Substitutions in a nanobody against an ester cyclase from Myxococcota

The target is an ester cyclase from Myxococcota, and the binder is a nanobody. No structure or effect described here is measured: each is computed, with the effect of every sequence change inferred from how a structure prediction model rates the interface.

Target, ester cyclase: MASMTKTDVIRRYYDELFNAGRTELVHELLAEDYVNHSTGSPDQPRDREGVAQVVRALRVAFPDLRYTIDDLVASDDAVVARTTMTGTHRGDFFGIAATGRAIRVSQITIERFRGERIVAHWRLTDELALMRQLGVIA
Starting nanobody, numbered sequentially along the chain: QVQLVESGGGLVQPGRSLRLSCAASGYTVRDFAHAWYRQAPGKQRELVASILVDGATTYADSVKGRFTISRDNGKNTVYLQMNSLKPEDTAVYYCNVIGSDYWGQGTQVTVSS

The predicted pose of the binder on its target:
Amino acid sequence: MASMTKTDVIRRYYDELFNAGRTELVHELLAEDYVNHSTGSPDQPRDREGVAQVVRALRVAFPDLRYTIDDLVASDDAVVARTTMTGTHRGDFFGIAATGRAIRVSQITIERFRGERIVAHWRLTDELALMRQLGVIA
Amino acid sequence: QVQLVESGGGLVQPGRSLRLSCAASGYTVRDFAHAWYRQAPGKQRELVASILVDGATTYADSVKGRFTISRDNGKNTVYLQMNSLKPEDTAVYYCNVIGSDYWGQGTQVTVSS
């Protein structure tokens, strides 16, 4: 039986889980002991259910949310993705009321794998650009 | 020390106007977005109006056309002009720096006959 490549998993992670909002896929794509090392707040769960919560929250804030994969760099047990996040701010975004502003920000992630599943996640998002594009900070 | 001090509240009859002020110190109002929230007894705090760093504004549906958020960068102050007041506008009004924990102490607005 053919297994998915690690890059195939990352394409589904962005295209299906985030871009299409298919939050049930956290159980298929992420390991049971998955840890998000880059949670945005101490209140955000670090496990795979926390990823489902983030996806739902992001899609409320940006109903047209889209991650575009700009580059993938793979090793034996990791994939680094360089992505562009776009959307229009139309709902609550972690306590920030809708601004109506469009965003376009860069993001880099490191996804560590065990077999065909993601077991650990690190992320940097250009959050200063995000806040400036939303008009929240000068 | 960052401080926000709301003032301008009071008791008014329906149909009258009030102007709320949010005097800021410890930072420059020009550089941050601000909001007015209100909380009626027994209710959750709700967004009333916001003003972004470039001056763009948003309003809750219940106040559109009646309330105006503005600022005076020279006085380091944010305002809420409240026209055509209704009993439903009765609440404590709070000023907030958007995306932060900085809030004023609130000012009471009571609209009744």

The first step combines F32Y and A33G in CDR1 with T58R in CDR2. In the starting design, F32 packs against the target's I137, A33 pairs backbone to backbone with V136 and also rests on it, and T58 has only a marginal contact with A98. Together the three substitutions are predicted to stabilize the complex. Y32 stays on I137, G33 keeps the backbone hydrogen bond, and the R58 side chain now hydrogen-bonds to the backbone of A98 and packs on T99. The longer, polar arginine probably accounts for that new contact, but the gain cannot be assigned to any one substitution. The template now carries Y32, G33 and R58.

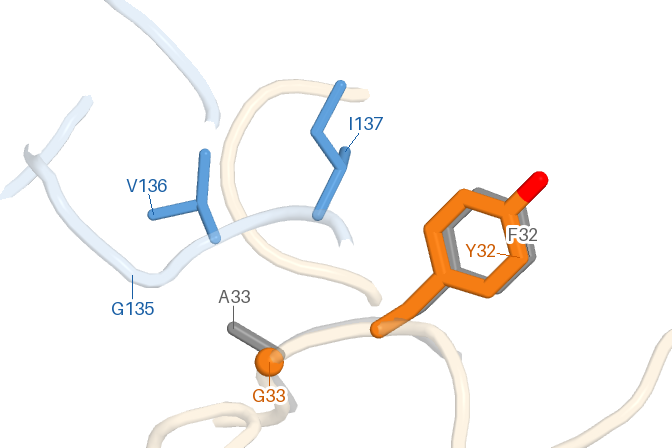
Close-up of F32Y and A33G, with the old side chains in gray, the new ones in orange and the target's G135, V136 and I137 in blue. The close-ups each come from a single predicted structure, whose polar contacts are dashed; some don't hold up in repeat predictions, and the text doesn't count them.

The next step pairs R58S in CDR2 with G99I in CDR3. R58 holds the backbone of the target's A98 and packs on T99, while G99 makes slight contact with I96. The modelled interaction gets weaker, and the template stays as it was. S58 has no steady contact with the target, plausibly because serine is too short to replace arginine. I99, by contrast, gains packing on M131, V136 and I137, so added hydrophobic contact does not rescue the pair.

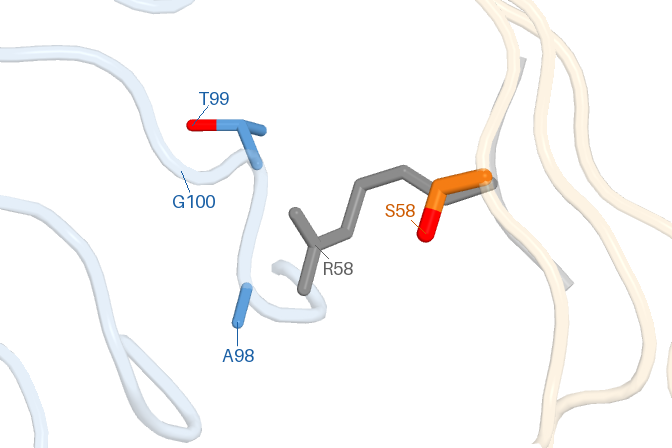
Close-up of R58S with the target's A98, T99 and G100.

D31F and G33M in CDR1 are then tried with D54Q in CDR2. D31 pairs through its backbone with the target's A138 and packs on it, G33 makes the backbone hydrogen bond to V136, and D54 forms a salt bridge with R101. This combination is predicted to destabilize the complex severely, and it is not kept. The model no longer places the binder reliably, so no new contacts can be read. One likely contribution is the loss of charge at position 54, since glutamine cannot form a salt bridge with R101.

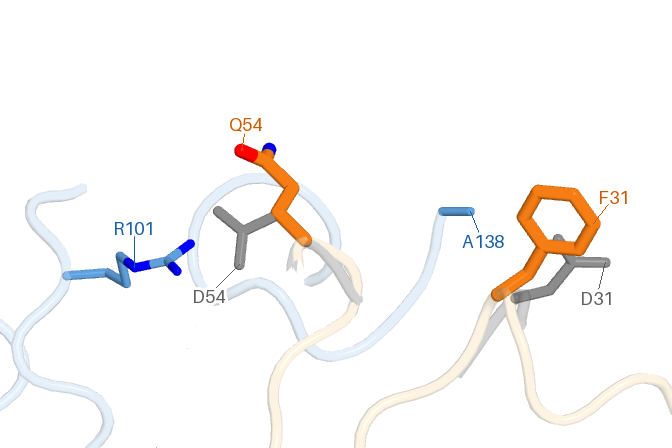
Close-up of D31F and D54Q, laid onto the earlier design's pose, with the target's R101 and A138.

Another step changes all three loops: Y32L in CDR1, R58G in CDR2 and G99Y in CDR3. In the template, Y32 lies on the target's I137, R58 bonds to the backbone of A98 and packs on T99, and G99 only grazes I96. The modelled interaction becomes far weaker, and the template is unchanged. With no dependable pose, the replacements' contacts are unknown. Glycine has no side chain with which to replace the arginine's contacts, which may be part of the cost.

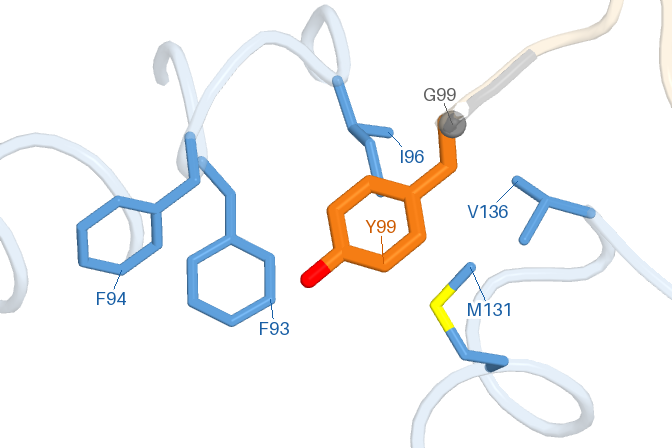
Close-up of G99Y, laid onto the earlier design's pose, with the target's F93, F94, I96, M131 and V136.

G33E, L52F and G99P come next, one in each CDR. G33 is bonded through its backbone to the target's V136, L52 packs on T99, R101 and G135, and G99 lies at the edge of I96. The complex is predicted to be strongly destabilized, so none of the three is carried forward. The binding pose is again uncertain. A plausible factor is G33E, which puts a bulky, charged side chain where the template has none, beside a hydrophobic valine.

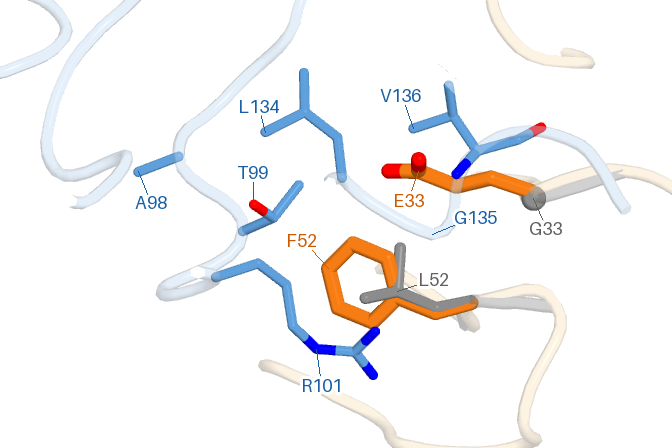
Close-up of G33E and L52F, laid onto the earlier design's pose, with the target's A98, T99, R101, L134, G135 and V136.

The following step returns position 58 to its original residue with R58T, and adds I98M and G99A in CDR3. R58 contacts A98 and T99 of the target, I98 packs on I96 and V136, and G99 has little more than a brush with I96. The modelled interaction gets stronger. T58 loses any steady contact, and M98 keeps V136 but not I96, while A99 now packs on both I96 and V136. The small methyl group of alanine probably supplies that packing, though its share of the gain is not isolated. T58, M98 and A99 enter the template beside Y32 and G33.

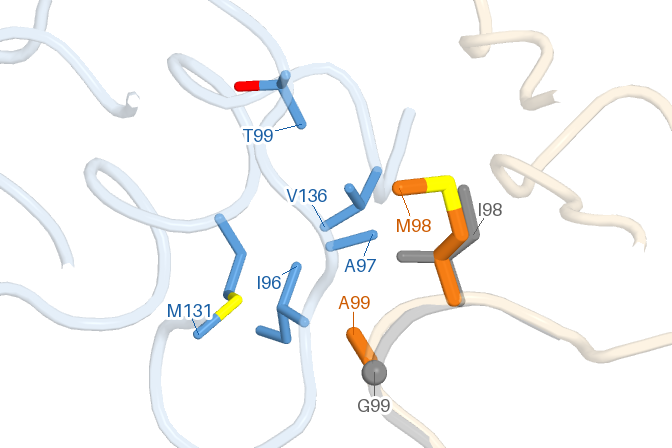
Close-up of I98M and G99A with the target's I96, A97, T99, M131 and V136.

D31E and Y32W in CDR1 are combined with V53S in CDR2. D31 and V53 make backbone hydrogen bonds to the target's A138 and G135 respectively. Y32 packs on I137, and V53 also packs across G135, V136, I137 and A138. The prediction is a heavily destabilized complex, and the template stands. No trustworthy pose remains to show what the new residues touch. Serine is smaller and more polar than valine, so V53S may sacrifice hydrophobic packing.

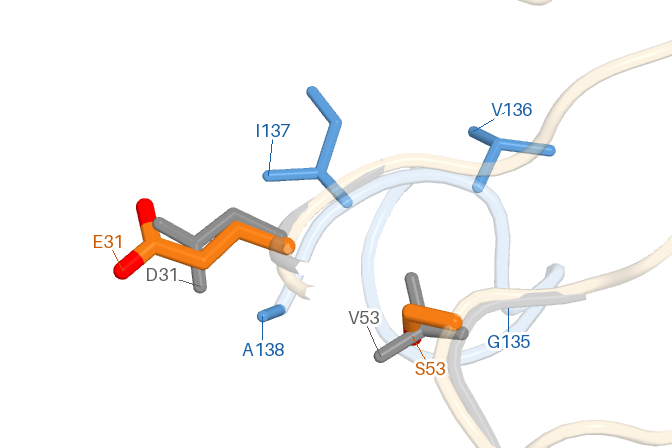
Close-up of D31E and V53S, laid onto the earlier design's pose, with the target's G135, V136, I137 and A138.

Two neighbouring CDR2 residues change in the next step, through V53T and D54E. V53 has its backbone bond to the target's G135 and packs along G135 to A138, and D54 has its salt bridge to R101. The modelled interaction is much weaker, and neither substitution is retained. Yet T53 keeps all of the valine's contacts and adds a side-chain hydrogen bond to the backbone of G135, while E54 keeps the salt bridge. The listed contacts therefore do not explain the drop.

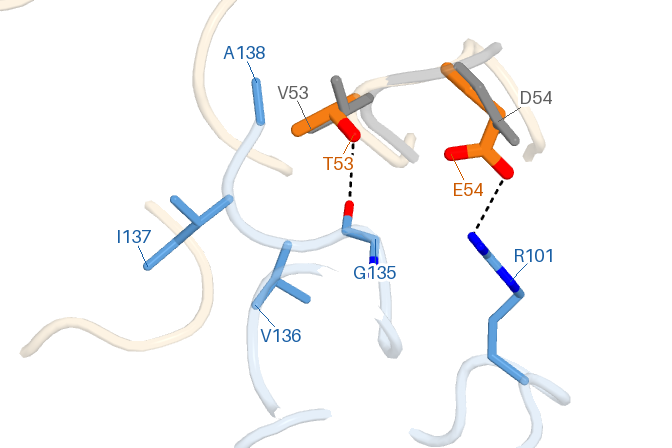
Close-up of V53T and D54E with the target's R101, G135, V136, I137 and A138.

L52E is tested together with D54P, also in CDR2. L52 packs on the target's T99, R101 and G135, and D54 is the partner of R101 in the salt bridge. The pair is predicted to destabilize the complex by a wide margin, and the template does not change. The pose is lost, so the contacts of E52 and P54 cannot be described. Proline carries no charge to pair with R101, which offers a reasonable partial explanation.

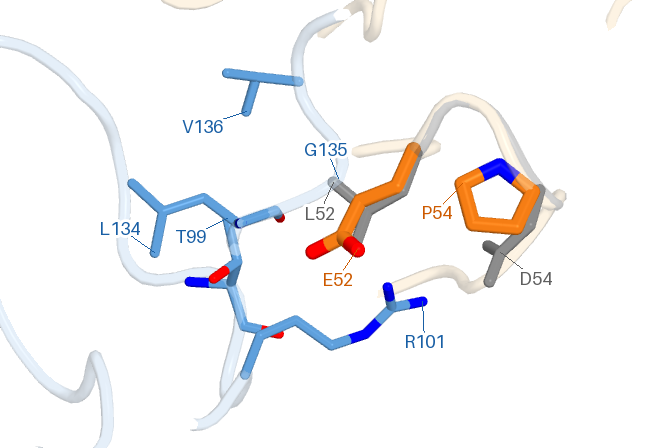
Close-up of L52E and D54P, laid onto the earlier design's pose, with the target's T99, R101, L134, G135 and V136.

A further step joins Y32N in CDR1 to A99L in CDR3. Y32 rests on the target's I137, and A99 on I96 and V136. Here too the modelled interaction weakens greatly, and both positions keep their template residues. N32 makes only fleeting contact with V136 and I137, whereas L99 packs on M131, V136 and I137. Replacing an aromatic ring with a small polar side chain likely costs hydrophobic contact at I137, and the extra packing by leucine does not make up the difference.

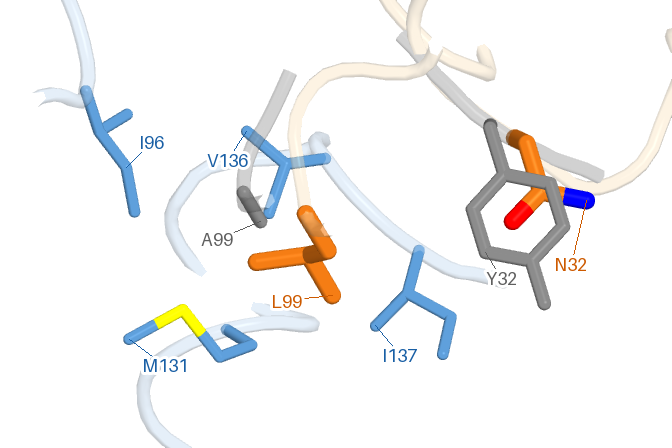
Close-up of Y32N and A99L with the target's I96, M131, V136 and I137.

Y32L now appears with V53H and D54P. Y32 covers the target's I137, V53 bonds to G135 through its backbone and packs from G135 to A138, and D54 is paired with R101. The complex is predicted to be far less stable, leaving the template as before. The model offers no reliable arrangement for the three new residues. As before with proline at position 54, the missing negative charge is a likely part of the loss, but its share cannot be separated.

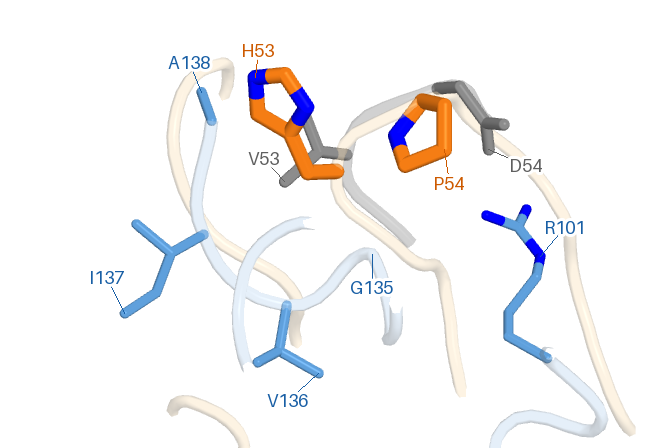
Close-up of V53H and D54P, laid onto the earlier design's pose, with the target's R101, G135, V136, I137 and A138.

A56G in CDR2 is paired with S100R in CDR3. A56 has a marginal contact with the target's R101, and S100 has no steady contact at all. This pair is predicted to stabilize the complex. G56 remains at the margin of R101, and R100 still finds no lasting partner on the target, so the contacts give no reason for the gain. The template takes on G56 and R100, in addition to Y32, G33, M98 and A99.

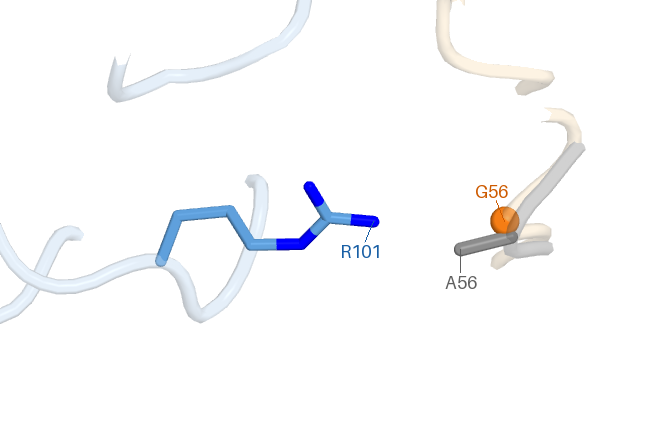
Close-up of A56G with the target's R101.

The next substitutions are Y32P in CDR1 and L52T in CDR2. Y32 packs on the target's I137, and L52 on T99, R101 and G135. The modelled interaction falls off sharply, and the template is kept. Neither new residue can be assigned contacts, because the predicted pose is not dependable. Both changes remove hydrophobic surface, an aromatic ring in one case and part of an aliphatic side chain in the other, which may explain some of the loss.

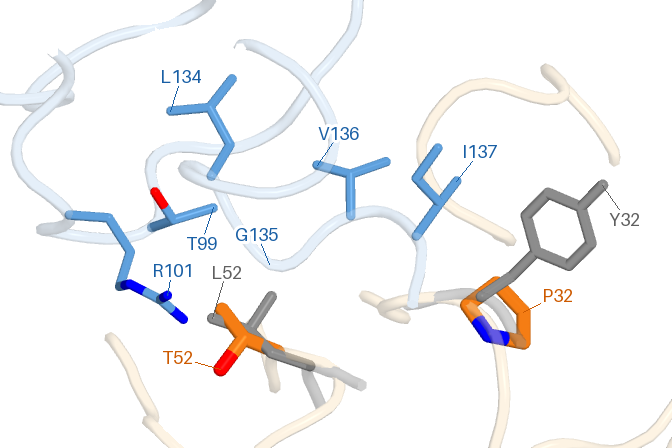
Close-up of Y32P and L52T with the target's T99, R101, L134, G135, V136 and I137.

G33L in CDR1 is tried with M98I and R100K in CDR3. G33 has its backbone bond to the target's V136, M98 packs on A97 and V136, and R100 touches nothing steadily. The result is a strongly destabilized complex in the prediction, and the template remains in place. The binder's placement is too uncertain for contacts to be read. Leucine adds bulk at position 33, where glycine has no side chain, and this is a possible source of the trouble.

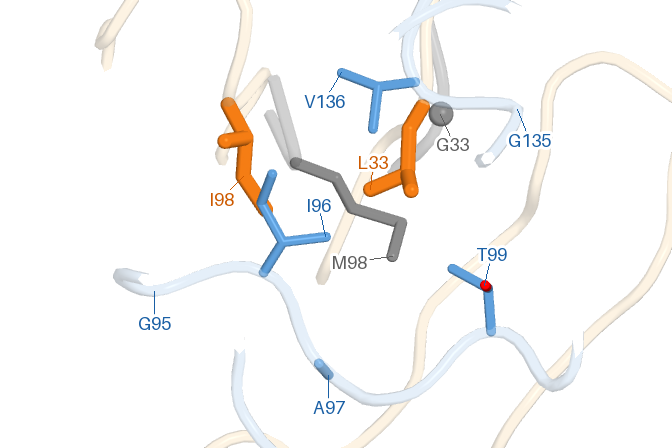
Close-up of G33L and M98I with the target's G95, I96, A97, T99, G135 and V136.

Two adjacent CDR3 residues are altered by A99L and R100S. A99 packs on the target's V136 and I137, while R100 has no steady contact. The modelled interaction is again far weaker, and the template holds. L99 reaches more of the target, packing on I96, M131, V136 and I137, and S100 contacts nothing steadily. Elsewhere, the binder's V53 loses its packing on V136. Leucine's greater size may disturb the neighbouring fit, although R100S could also contribute.

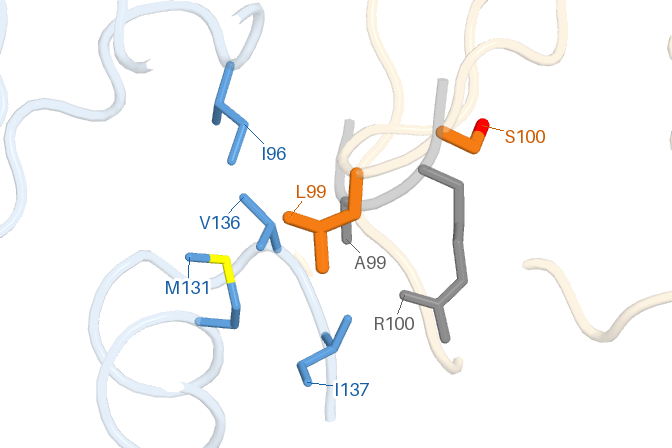
Close-up of A99L and R100S with the target's I96, M131, V136 and I137.

D31Y, G56D and M98L change one residue in each CDR. D31 bonds through its backbone to the target's A138 and packs on it, G56 sits at the fringe of R101, and M98 packs on A97 and V136. The complex is predicted to be much less stable, and the template is not replaced. No confident contacts are available for the variant. Tyrosine is much larger than aspartate and lacks its charge, so a poor fit at position 31 is one possibility among three.

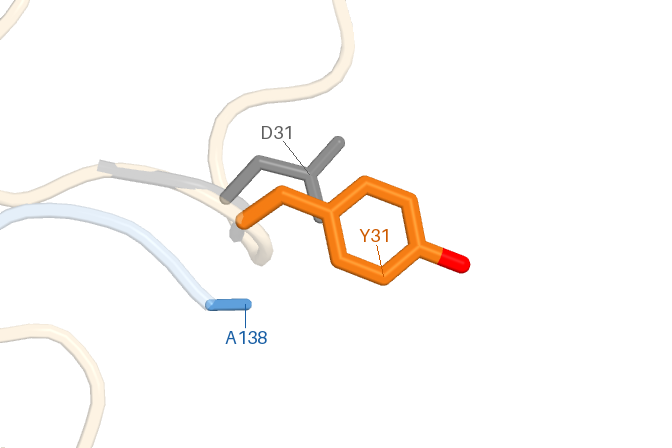
Close-up of D31Y with the target's A138.

The best design overall is therefore the template formed when A56G and S100R were added. It differs from the starting nanobody by F32Y, A33G, A56G, I98M, G99A and S100R, and its modelled interaction is far stronger.

Final nanobody: QVQLVESGGGLVQPGRSLRLSCAASGYTVRDYGHAWYRQAPGKQRELVASILVDGGTTYADSVKGRFTISRDNGKNTVYLQMNSLKPEDTAVYYCNVMARDYWGQGTQVTVSS

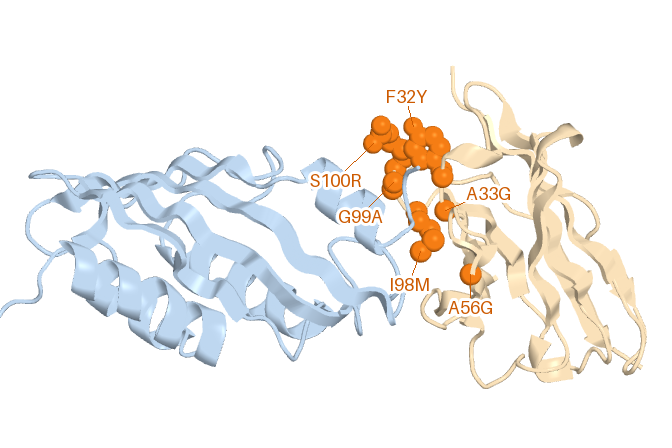
The whole final complex, with the target in pale blue, the binder in pale orange and the side chains that differ from the start shown as orange spheres.

For this target, the predictions favor a binder that lines the C-terminal stretch from G135 to A138 and also reaches the region from A97 to R101. The backbones of D31, G33 and V53 hydrogen-bond to the target's A138, V136 and G135. Around them, position 32 favors an aromatic residue, with tyrosine in the best design; leucine, asparagine and proline all appear in weakened variants, as does the larger aromatic tryptophan. Position 33 favors very little bulk: glycine is in the best design, while methionine, glutamate and leucine occur only in losing combinations.

In CDR2, the favored residues are leucine at position 52, for packing on T99, R101 and G135, and valine at position 53, for the hydrophobic C-terminal stretch. Aspartate is favored at position 54, opposite R101. Glutamate there keeps the salt bridge but still appears in a much weaker variant, so charge alone may not be enough. In CDR3, methionine at position 98 and a small alanine at position 99 are favored. Isoleucine and leucine at position 99 gain contacts yet fall in weaker variants, a caution against judging a substitution by how much it touches. The preference for G56 and R100 is unexplained by contacts. Nearly all of these lessons come from substitutions made together, so they are best treated as leads to test one at a time.